# A helical minibinder for a reductive aminase-like domain

The target was an Actinomycetes protein containing an NADPH-dependent reductive aminase-like C-terminal domain, and the sequence used may represent just one domain of it. Its binding site comprised a largely nonpolar helical stretch, an adjoining loop, and a more polar helix bearing histidines and charged residues. The binder was a helical protein of 72 residues.

Target sequence: MYEQYLPVLGLLGGKGGLIAPDAGIPTLYGMAVHGTMWGTLNGFLHAAALLSDEGIEVKKFLDQAGPSVSALLGIFPMIADEVDRGEHATPFGALQHHRPSVEDLVRESKARGINDEFPNYTLGLVDQALRDGHAQDSYSRLVEHFRKP

Starting binder sequence: SERAAQLVRQLEDAVERGAPTSEVRSIARQTRDVLRDEENAGQNSESAESFRAAAALYVNDLLPRHARRRSQ

Computed backbone of the complex, before any changes:
Amino acid sequence: MYEQYLPVLGLLGGKGGLIAPDAGIPTLYGMAVHGTMWGTLNGFLHAAALLSDEGIEVKKFLDQAGPSVSALLGIFPMIADEVDRGEHATPFGALQHHRPSVEDLVRESKARGINDEFPNYTLGLVDQALRDGHAQDSYSRLVEHFRKP
Amino acid sequence: SERAAQLVRQLEDAVERGAPTSEVRSIARQTRDVLRDEENAGQNSESAESFRAAAALYVNDLLPRHARRRSQ
Repeated sequence: MYEQYLPVLGLLGGKGGLIAPDAGIPTLYGMAVHGTMWGTLNGFLHAAALLSDEGIEVKKFLDQAGPSVSALLGIFPMIADEVDRGEHATPFGALQHHRPSVEDLVRESKARGINDEFPNYTLGLVDQALRDGHAQDSYSRLVEHFRKP
Repeated sequence: SERAAQLVRQLEDAVERGAPTSEVRSIARQTRDVLRDEENAGQNSESAESFRAAAALYVNDLLPRHARRRSQ
């Protein structure tokens, strides 16, 4: 009896691997996972270019920093909750306070002659949110940029 | 927790003011100690763990930022 309602329970999100029965929803989940992968890899490869310019072997960097990089996924539940509720208040690290380190990344890229399109894109997103009056908001506010046509 | 959040904000303010390294390190140590104590006390919901991950990563951005700004 209750097994017939598992598709509804699948709407509780990726828990246990249950997926909504609508064929469109599973396709979109795959696209979202891979889009996240490519965005993450692009940021990593920009960092790798900086490391290589300094003569640092990227694999050795990962031996030391791998746990820190893996910890980034630990932030996602908080970000997802803020996005789902549409509430972007944050107890620390508001967008305005991220800007200095993003700007440093742009500056370092330029100083080394490394392509800076990735950090410049990031800085542009932050700066637009600041112009829109969201300086005190969580980074999750940037989902609104992506929601615009 | 609110205690940990207050410490992270204090660290953020100290870094942005260019405070002495000893002050920044003291606040960072207190922050890490509170986060550790909360974890050891069994505050291990998904939201508590996500909060600690976010705080730790942010502190680890703030400290090198302070060092860079102090060397300029």

All structures and binding changes were computed, not measured. Each step mutated the template, the best binder up to that point, and was compared with it.

## The third helix along the site

Step 1 combined Ser50Glu/Asp61Glu in the binder's third helix. Ser50 had hydrogen-bonded to the target backbone at Gly74, Ile75 and Met78 while resting against Met78, and Asp61 had hydrogen-bonded to the target's Ser101. The variant's predicted affinity decreased. No reliable complex emerged. A long, charged side chain may have been awkward against the backbone carbonyls near position 50, but this step could not separate the two mutations.

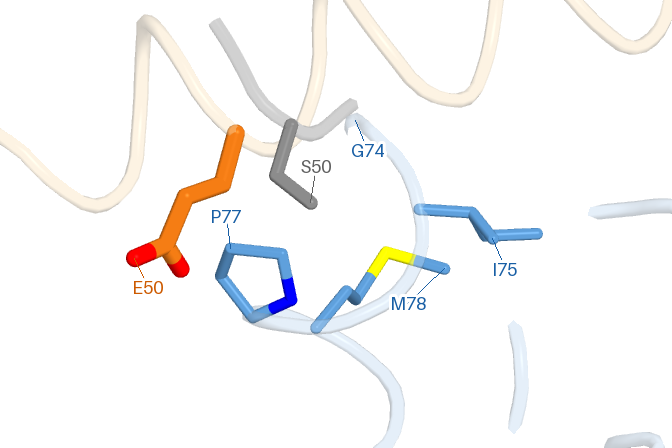
Ser50Glu near target Gly74, Ile75, Pro77 and Met78, with the old side chain gray, the new one orange and target residues blue. Only one of the repeated predictions is pictured each time, with dashes for its possible hydrogen bonds; the text follows the consensus of the predictions, so the two can differ.

Step 2 tried Arg9Lys/Ser50Phe on the unchanged template. Arg9, in the first helix, had lain against the target's Pro91 and Phe92 and hydrogen-bonded to the Pro91 backbone, while Ser50 sat beside Met78. Modelled binding dropped sharply. The placement of the binder became uncertain. Lysine may have reproduced arginine's hydrogen bond poorly, or the phenyl ring may have been too bulky for position 50.

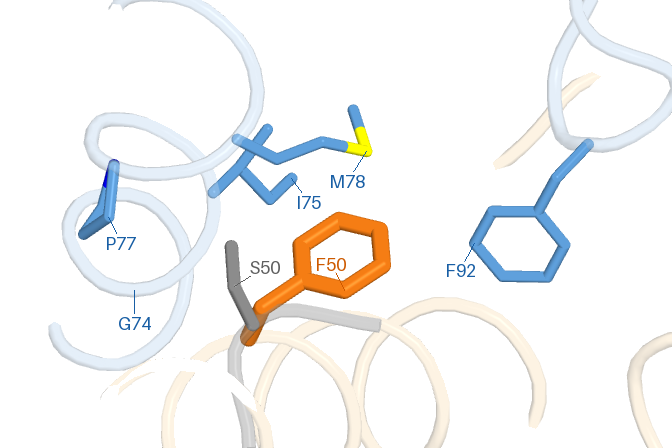
Ser50Phe beside target Gly74, Ile75, Pro77, Met78 and Phe92.

Step 3 made Asp61Glu alone, lengthening the side chain that had bonded to target Ser101. Predicted binding went up, and the variant became the template. Glu61 hydrogen-bonded to both His98 and Ser101 of the target and packed against them. The extra methylene probably brought the carboxylate within reach of the histidine. The result also pointed to Glu50 as the liability in step 1.

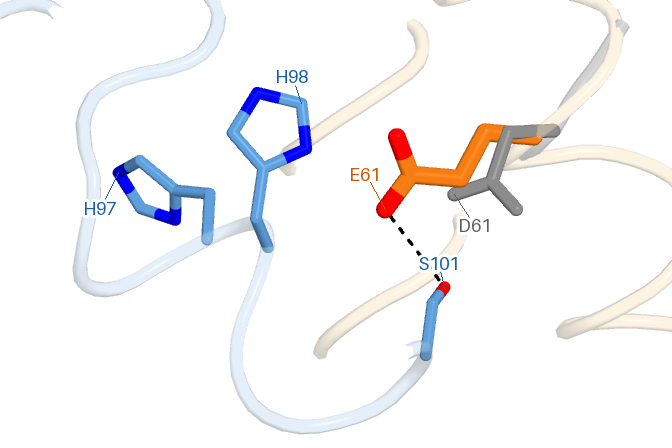
Asp61Glu with target His97, His98 and Ser101.

## Around the Phe92 loop and His97

Step 4 introduced Glu12Asp in the first helix. Glu12 had hydrogen-bonded to the backbone of target Gly93 and to His97, against which it also packed. The computed effect on binding was strongly detrimental. The variant could not be docked with confidence. Since aspartate kept the charge, the likely shortcoming was reach: a shorter side chain would struggle to bridge the loop and the histidine.

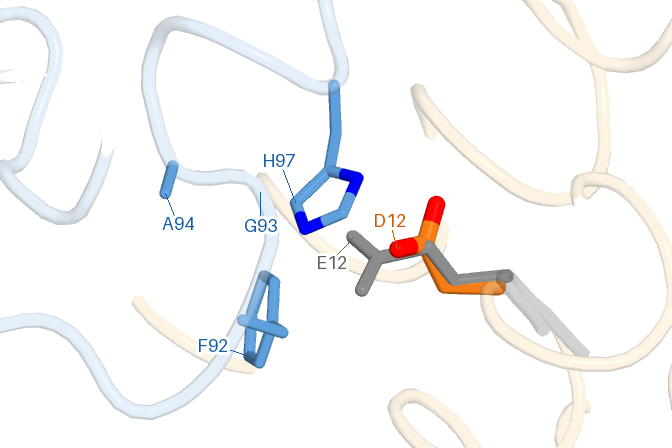
Glu12Asp, overlaid on the earlier design's pose, with target Phe92, Gly93, Ala94 and His97.

Step 5 made Ala54Val, where the binder's methyl group had nestled against target Met78 and Phe92. Relative to the template, the predicted outcome was a large loss. No dependable binding geometry was found. Valine suited the nonpolar surroundings chemically, so its branched shape was the more probable problem, holding the helix away from a surface that alanine fitted closely.

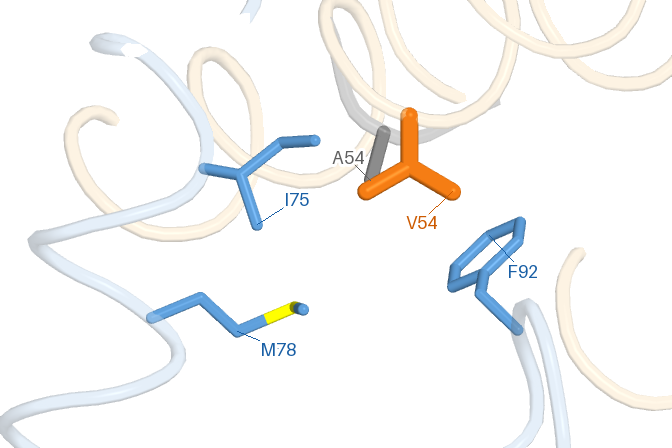
Ala54Val among target Ile75, Met78 and Phe92.

Step 6 paired Ala55Met/Arg65Val. Ala55 had touched the target's Phe92, and Arg65 had lain against Pro100 while hydrogen-bonding to Ser101 and the His97 backbone. Modelled engagement of the target was greatly reduced. The complex was too uncertain for contacts to be assigned. Methionine may have crowded Phe92, and valine could not supply arginine's side-chain hydrogen bonds, so either mutation could have been responsible.

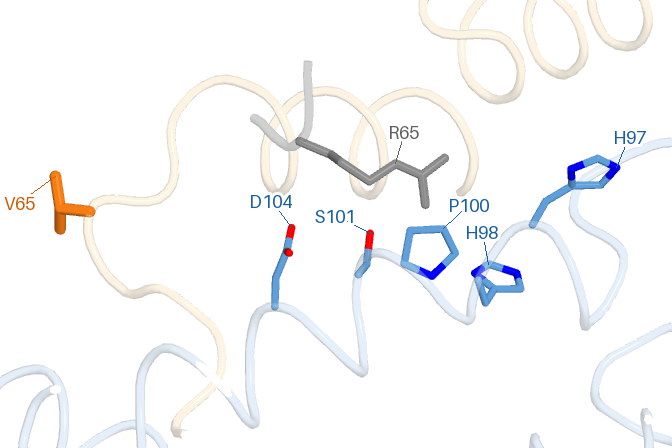
Arg65Val, superimposed on the earlier design's pose, with target His97, His98, Pro100, Ser101 and Asp104.

Step 7 combined Glu12Asn/Asn60Ser. Glu12 had linked target Gly93 and His97, whereas Asn60 in the third helix had made no persistent contact. Predicted affinity decreased steeply. Again no credible arrangement was obtained. Suspicion fell on the shorter, uncharged Asn12, although an effect of Ser60 on the binder's own helix could not be excluded.

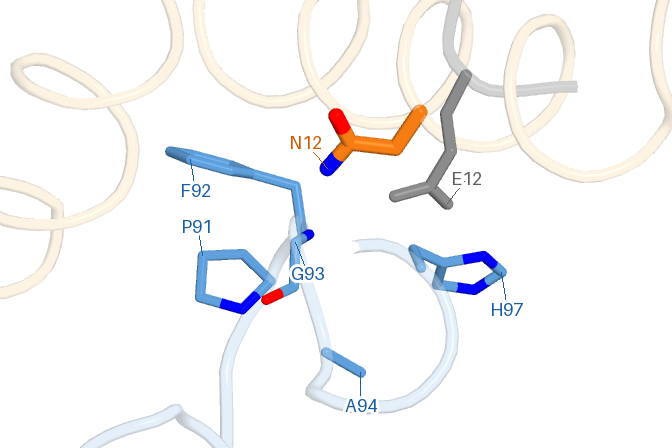
Glu12Asn, placed on the earlier design's pose, with target Pro91, Phe92, Gly93, Ala94 and His97.

## The edges and center of the interface

Step 8 tried Ala5Val/Arg68Tyr. Ala5 had only grazed the target's Pro91 and Phe92, and Arg68 had packed against Asp104 and formed a salt bridge with it. Modelled binding rose substantially, and both mutations entered the template.

Val5 now packed on Pro91, while Tyr68 lay against target Asp104 and Glu108 and hydrogen-bonded to Glu108. Nearby, the binder's Arg65 settled against Ser101, and its Arg69 gained packing and a backbone hydrogen bond at Pro100 while escaping the like charge of target Arg107. Ser50 gave up its bond to the Met78 backbone. Closer packing at both edges plausibly outweighed the lost salt bridge, but the share of each mutation was unresolved.

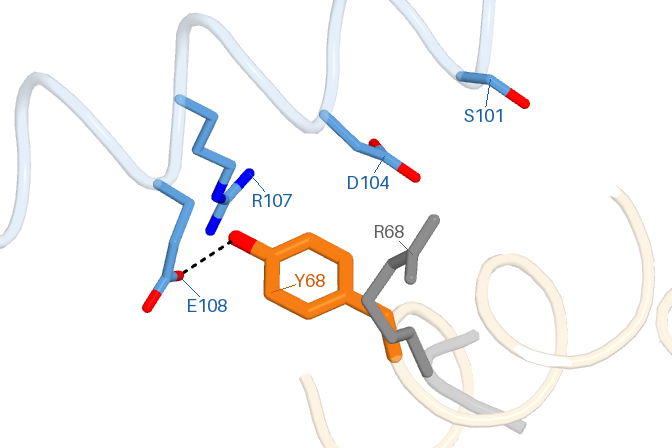
Arg68Tyr with target Ser101, Asp104, Arg107 and Glu108.

Step 9 made Leu57Thr/Tyr58Val in the middle of the third helix. Leu57 had covered target Ala71, Leu72 and Ile75, and Tyr58 had spanned Phe92, Gly93 and His98. Predicted binding went down against the template. Thr57 retained only Leu72, and Val58 only Phe92. The binder's Val5 and Glu12 picked up packing on Phe92, and Ser50 regained its Met78 hydrogen bond, but these shifts apparently did not compensate for the surface left uncovered.

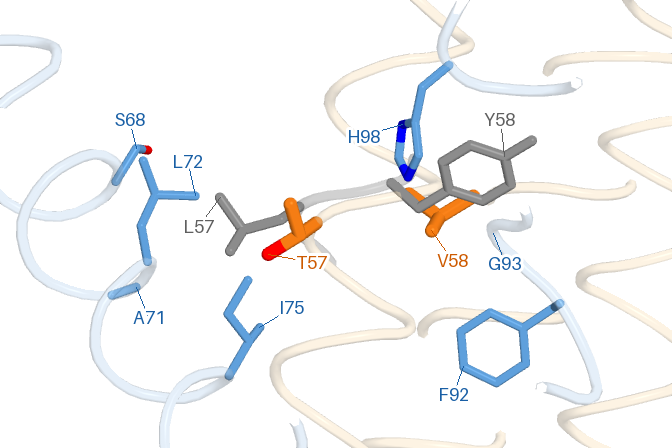
Leu57Thr/Tyr58Val with target Ser68, Ala71, Leu72, Ile75, Phe92, Gly93 and His98.

Step 10 examined Glu12Asn alone, replacing the glutamate that bonded to target Gly93 and His97. The computed effect was detrimental. Asn12 scarcely reached His97 and made neither hydrogen bond. The binder's Glu16 also lost its bond to His97, and Leu57 slipped from Ala71. Together with the aspartate variant, this suggested that glutamate's length mattered. The loss was milder than in step 7, but both the template and residue 60 differed.

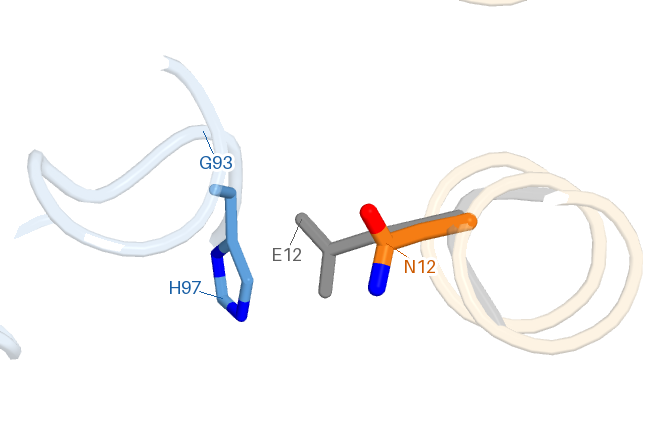
Glu12Asn with target Gly93 and His97.

## The acidic patch and the Met78 face

Step 11 made Tyr68Trp, exchanging the ring that had rested on target Asp104 and Glu108 and hydrogen-bonded to the latter. The predicted outcome was a loss. Trp68 kept only the packing against Glu108. The neighboring Arg69 lost its packing on Pro100 and Asp104 and its salt bridge with Glu103, although Ser50 recovered its Met78 bond. The larger indole, lacking tyrosine's hydroxyl, seemed to unsettle this polar network.

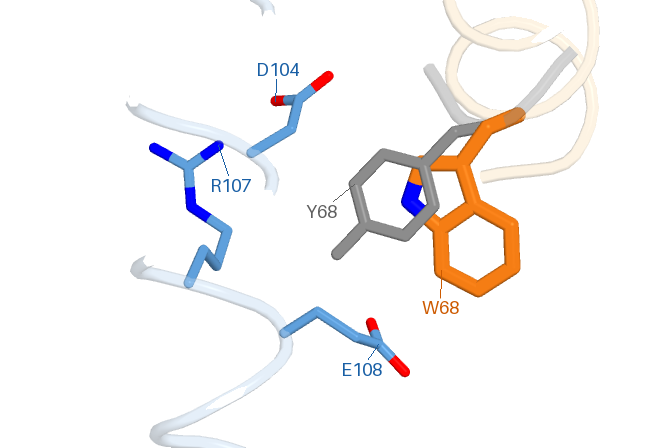
Tyr68Trp with target Asp104, Arg107 and Glu108.

Step 12 paired Ser50Thr/Arg69Phe. Ser50 had touched target Met78 and bonded to the Gly74 backbone. Arg69 had formed salt bridges with Glu103 and Asp104, packed on Pro100 and Asp104, and bonded to the Pro100 backbone. Modelled engagement was much reduced.

Thr50 kept only the Met78 packing, and Phe69 found no stable partner. The binder's Glu46, Ala53 and Gln72 also lost their contacts with target Pro77, Gly74 and Arg107, respectively. Removing a positive charge from the acidic patch was a plausible cause, though threonine may have contributed.

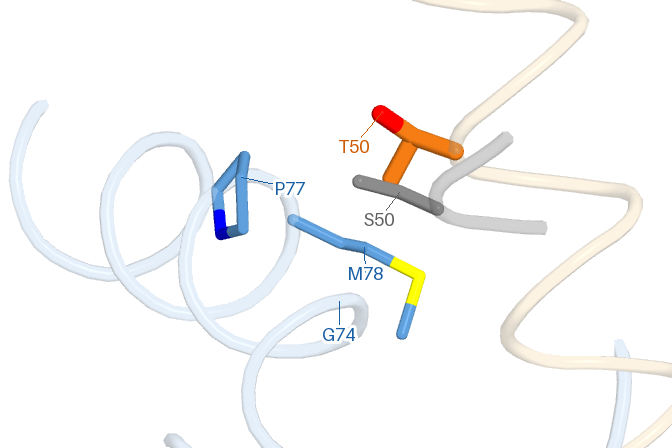
Ser50Thr with target Gly74, Pro77 and Met78.

Step 13 combined Glu46Asp/Ser50Val. Glu46 had leaned on target Pro77, and Ser50 had contacted Gly74 and Met78. Predicted affinity was roughly maintained, and the template was left unchanged. Asp46 withdrew from the target, while Val50 gave up the hydrogen bond and packed on both Pro77 and Met78. Nonpolar contact may have offset what was lost. Because valine resembles threonine in shape, this also made Phe69 the stronger suspect in step 12.

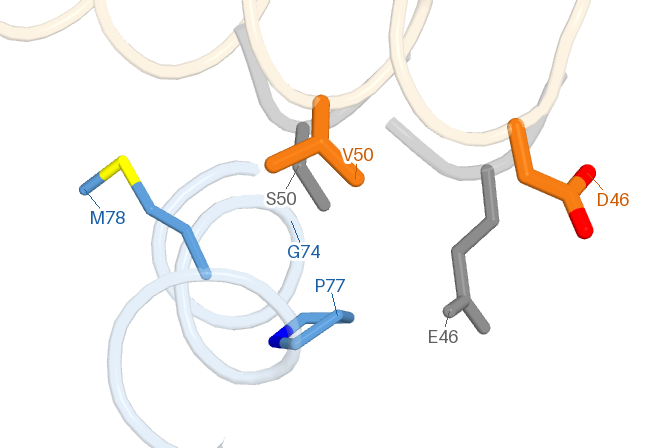
Glu46Asp/Ser50Val with target Gly74, Pro77 and Met78.

## The second helix and the contacts along the loop

Step 14 tried Arg25Glu, reversing a charge in the binder's second helix at a position with no regular target contact. Modelled binding rose, and the mutation was carried forward. Glu25 likewise stayed clear of the target, and the only contact change was the loss of a hydrogen bond between binder Gln72 and target Arg107. The contacts did not explain the gain.

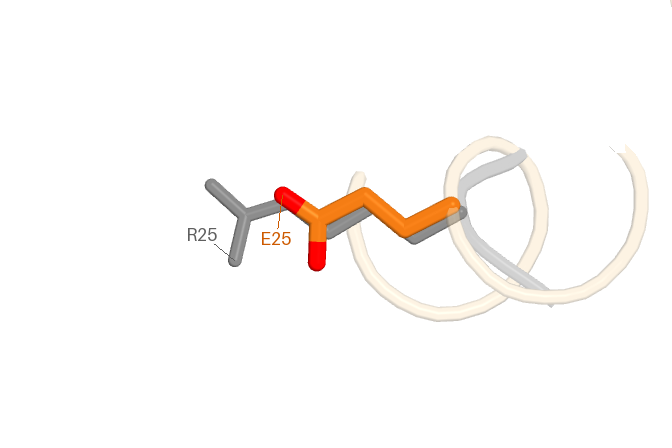
Arg25Glu, with no target residue near enough to be drawn.

Step 15 made the reversion Val5Ala, trimming the side chain that had packed on target Pro91. Predicted binding went down. Ala5 once more only brushed Pro91 and Phe92. This isolated a contribution from valine, whose extra methyl groups probably closed a gap over the proline ring.

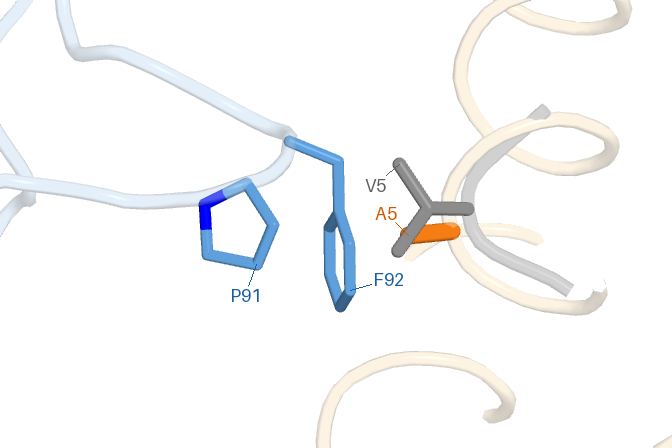
Val5Ala with target Pro91 and Phe92.

Step 16 combined Phe51Tyr/Glu61Ile. Phe51 had packed on target Phe92, and Glu61 had both packed against and hydrogen-bonded to His98 and Ser101. The computed effect was severely detrimental.

Tyr51 preserved the Phe92 contact, but Ile61 hardly touched either former partner. The binder's Glu12 lost its Gly93 bond and Arg65 its packing on Ser101, while Ser50 and Ala54 gained contacts with target Ile75. A nonpolar residue facing polar partners was the likelier cause, although the added hydroxyl at position 51 was not tested separately.

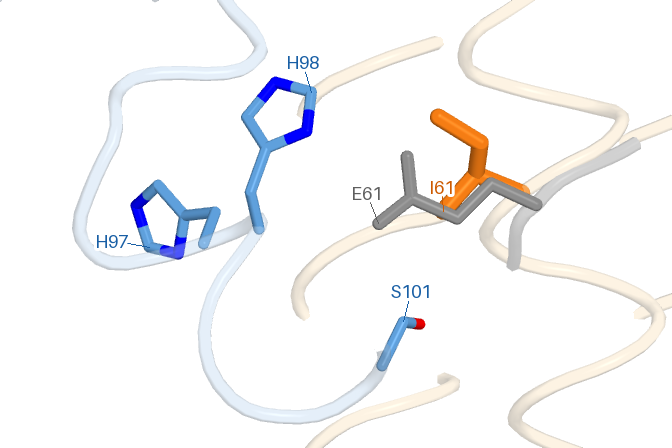
Glu61Ile with target His97, His98 and Ser101.

## What the target's surface favors

The best design was the template from step 14, carrying Ala5Val/Arg25Glu/Asp61Glu/Arg68Tyr. Its predicted binding was far better than that of the starting design, and its interface was modelled with confidence.

Final binder sequence: SERAVQLVRQLEDAVERGAPTSEVESIARQTRDVLRDEENAGQNSESAESFRAAAALYVNELLPRHAYRRSQ

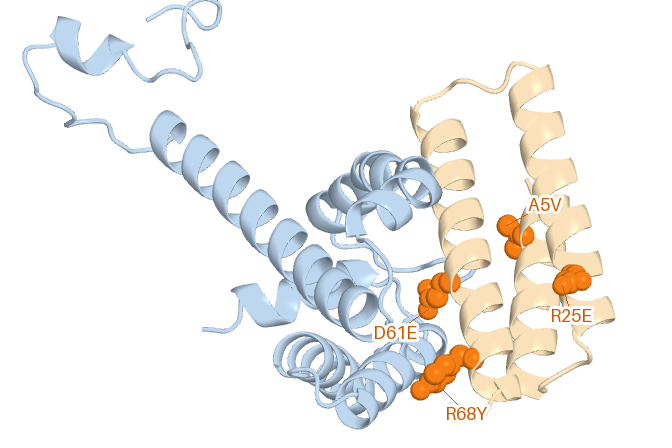
The whole final complex, with the target pale blue, the binder pale orange and side chains that differ from the start as orange spheres.

The predictions favored a closely fitted nonpolar center. The binder's Val8, Phe51, Ala54, Ala55 and Tyr58 gathered around target Phe92, with Val5 on Pro91 and Leu57 on Ala71 and Leu72. Position 54 preferred alanine to valine, while shrinking positions 57 and 58 together was unfavorable. Position 50 accepted serine, or valine alongside Asp46, whereas variants with glutamate or phenylalanine there fared poorly.

Around this center, the predictions favored polar side chains with sufficient reach: glutamate at binder position 12 for target Gly93 and His97, and at 61 for His98 and Ser101. Tyrosine suited position 68 better than tryptophan, offering Glu108 a hydroxyl. Arginines at 9, 65 and 69 supplied backbone hydrogen bonds, and Arg69 matched the acidic Glu103 and Asp104, though each was replaced only alongside another mutation. Glu25 was favored for reasons the contacts left open. The changes to avoid, on this computed evidence, were shortening the glutamates at 12 and 61, crowding the small residues near Met78 and Phe92, and stripping hydrogen-bonding groups from the side facing the target's polar helix.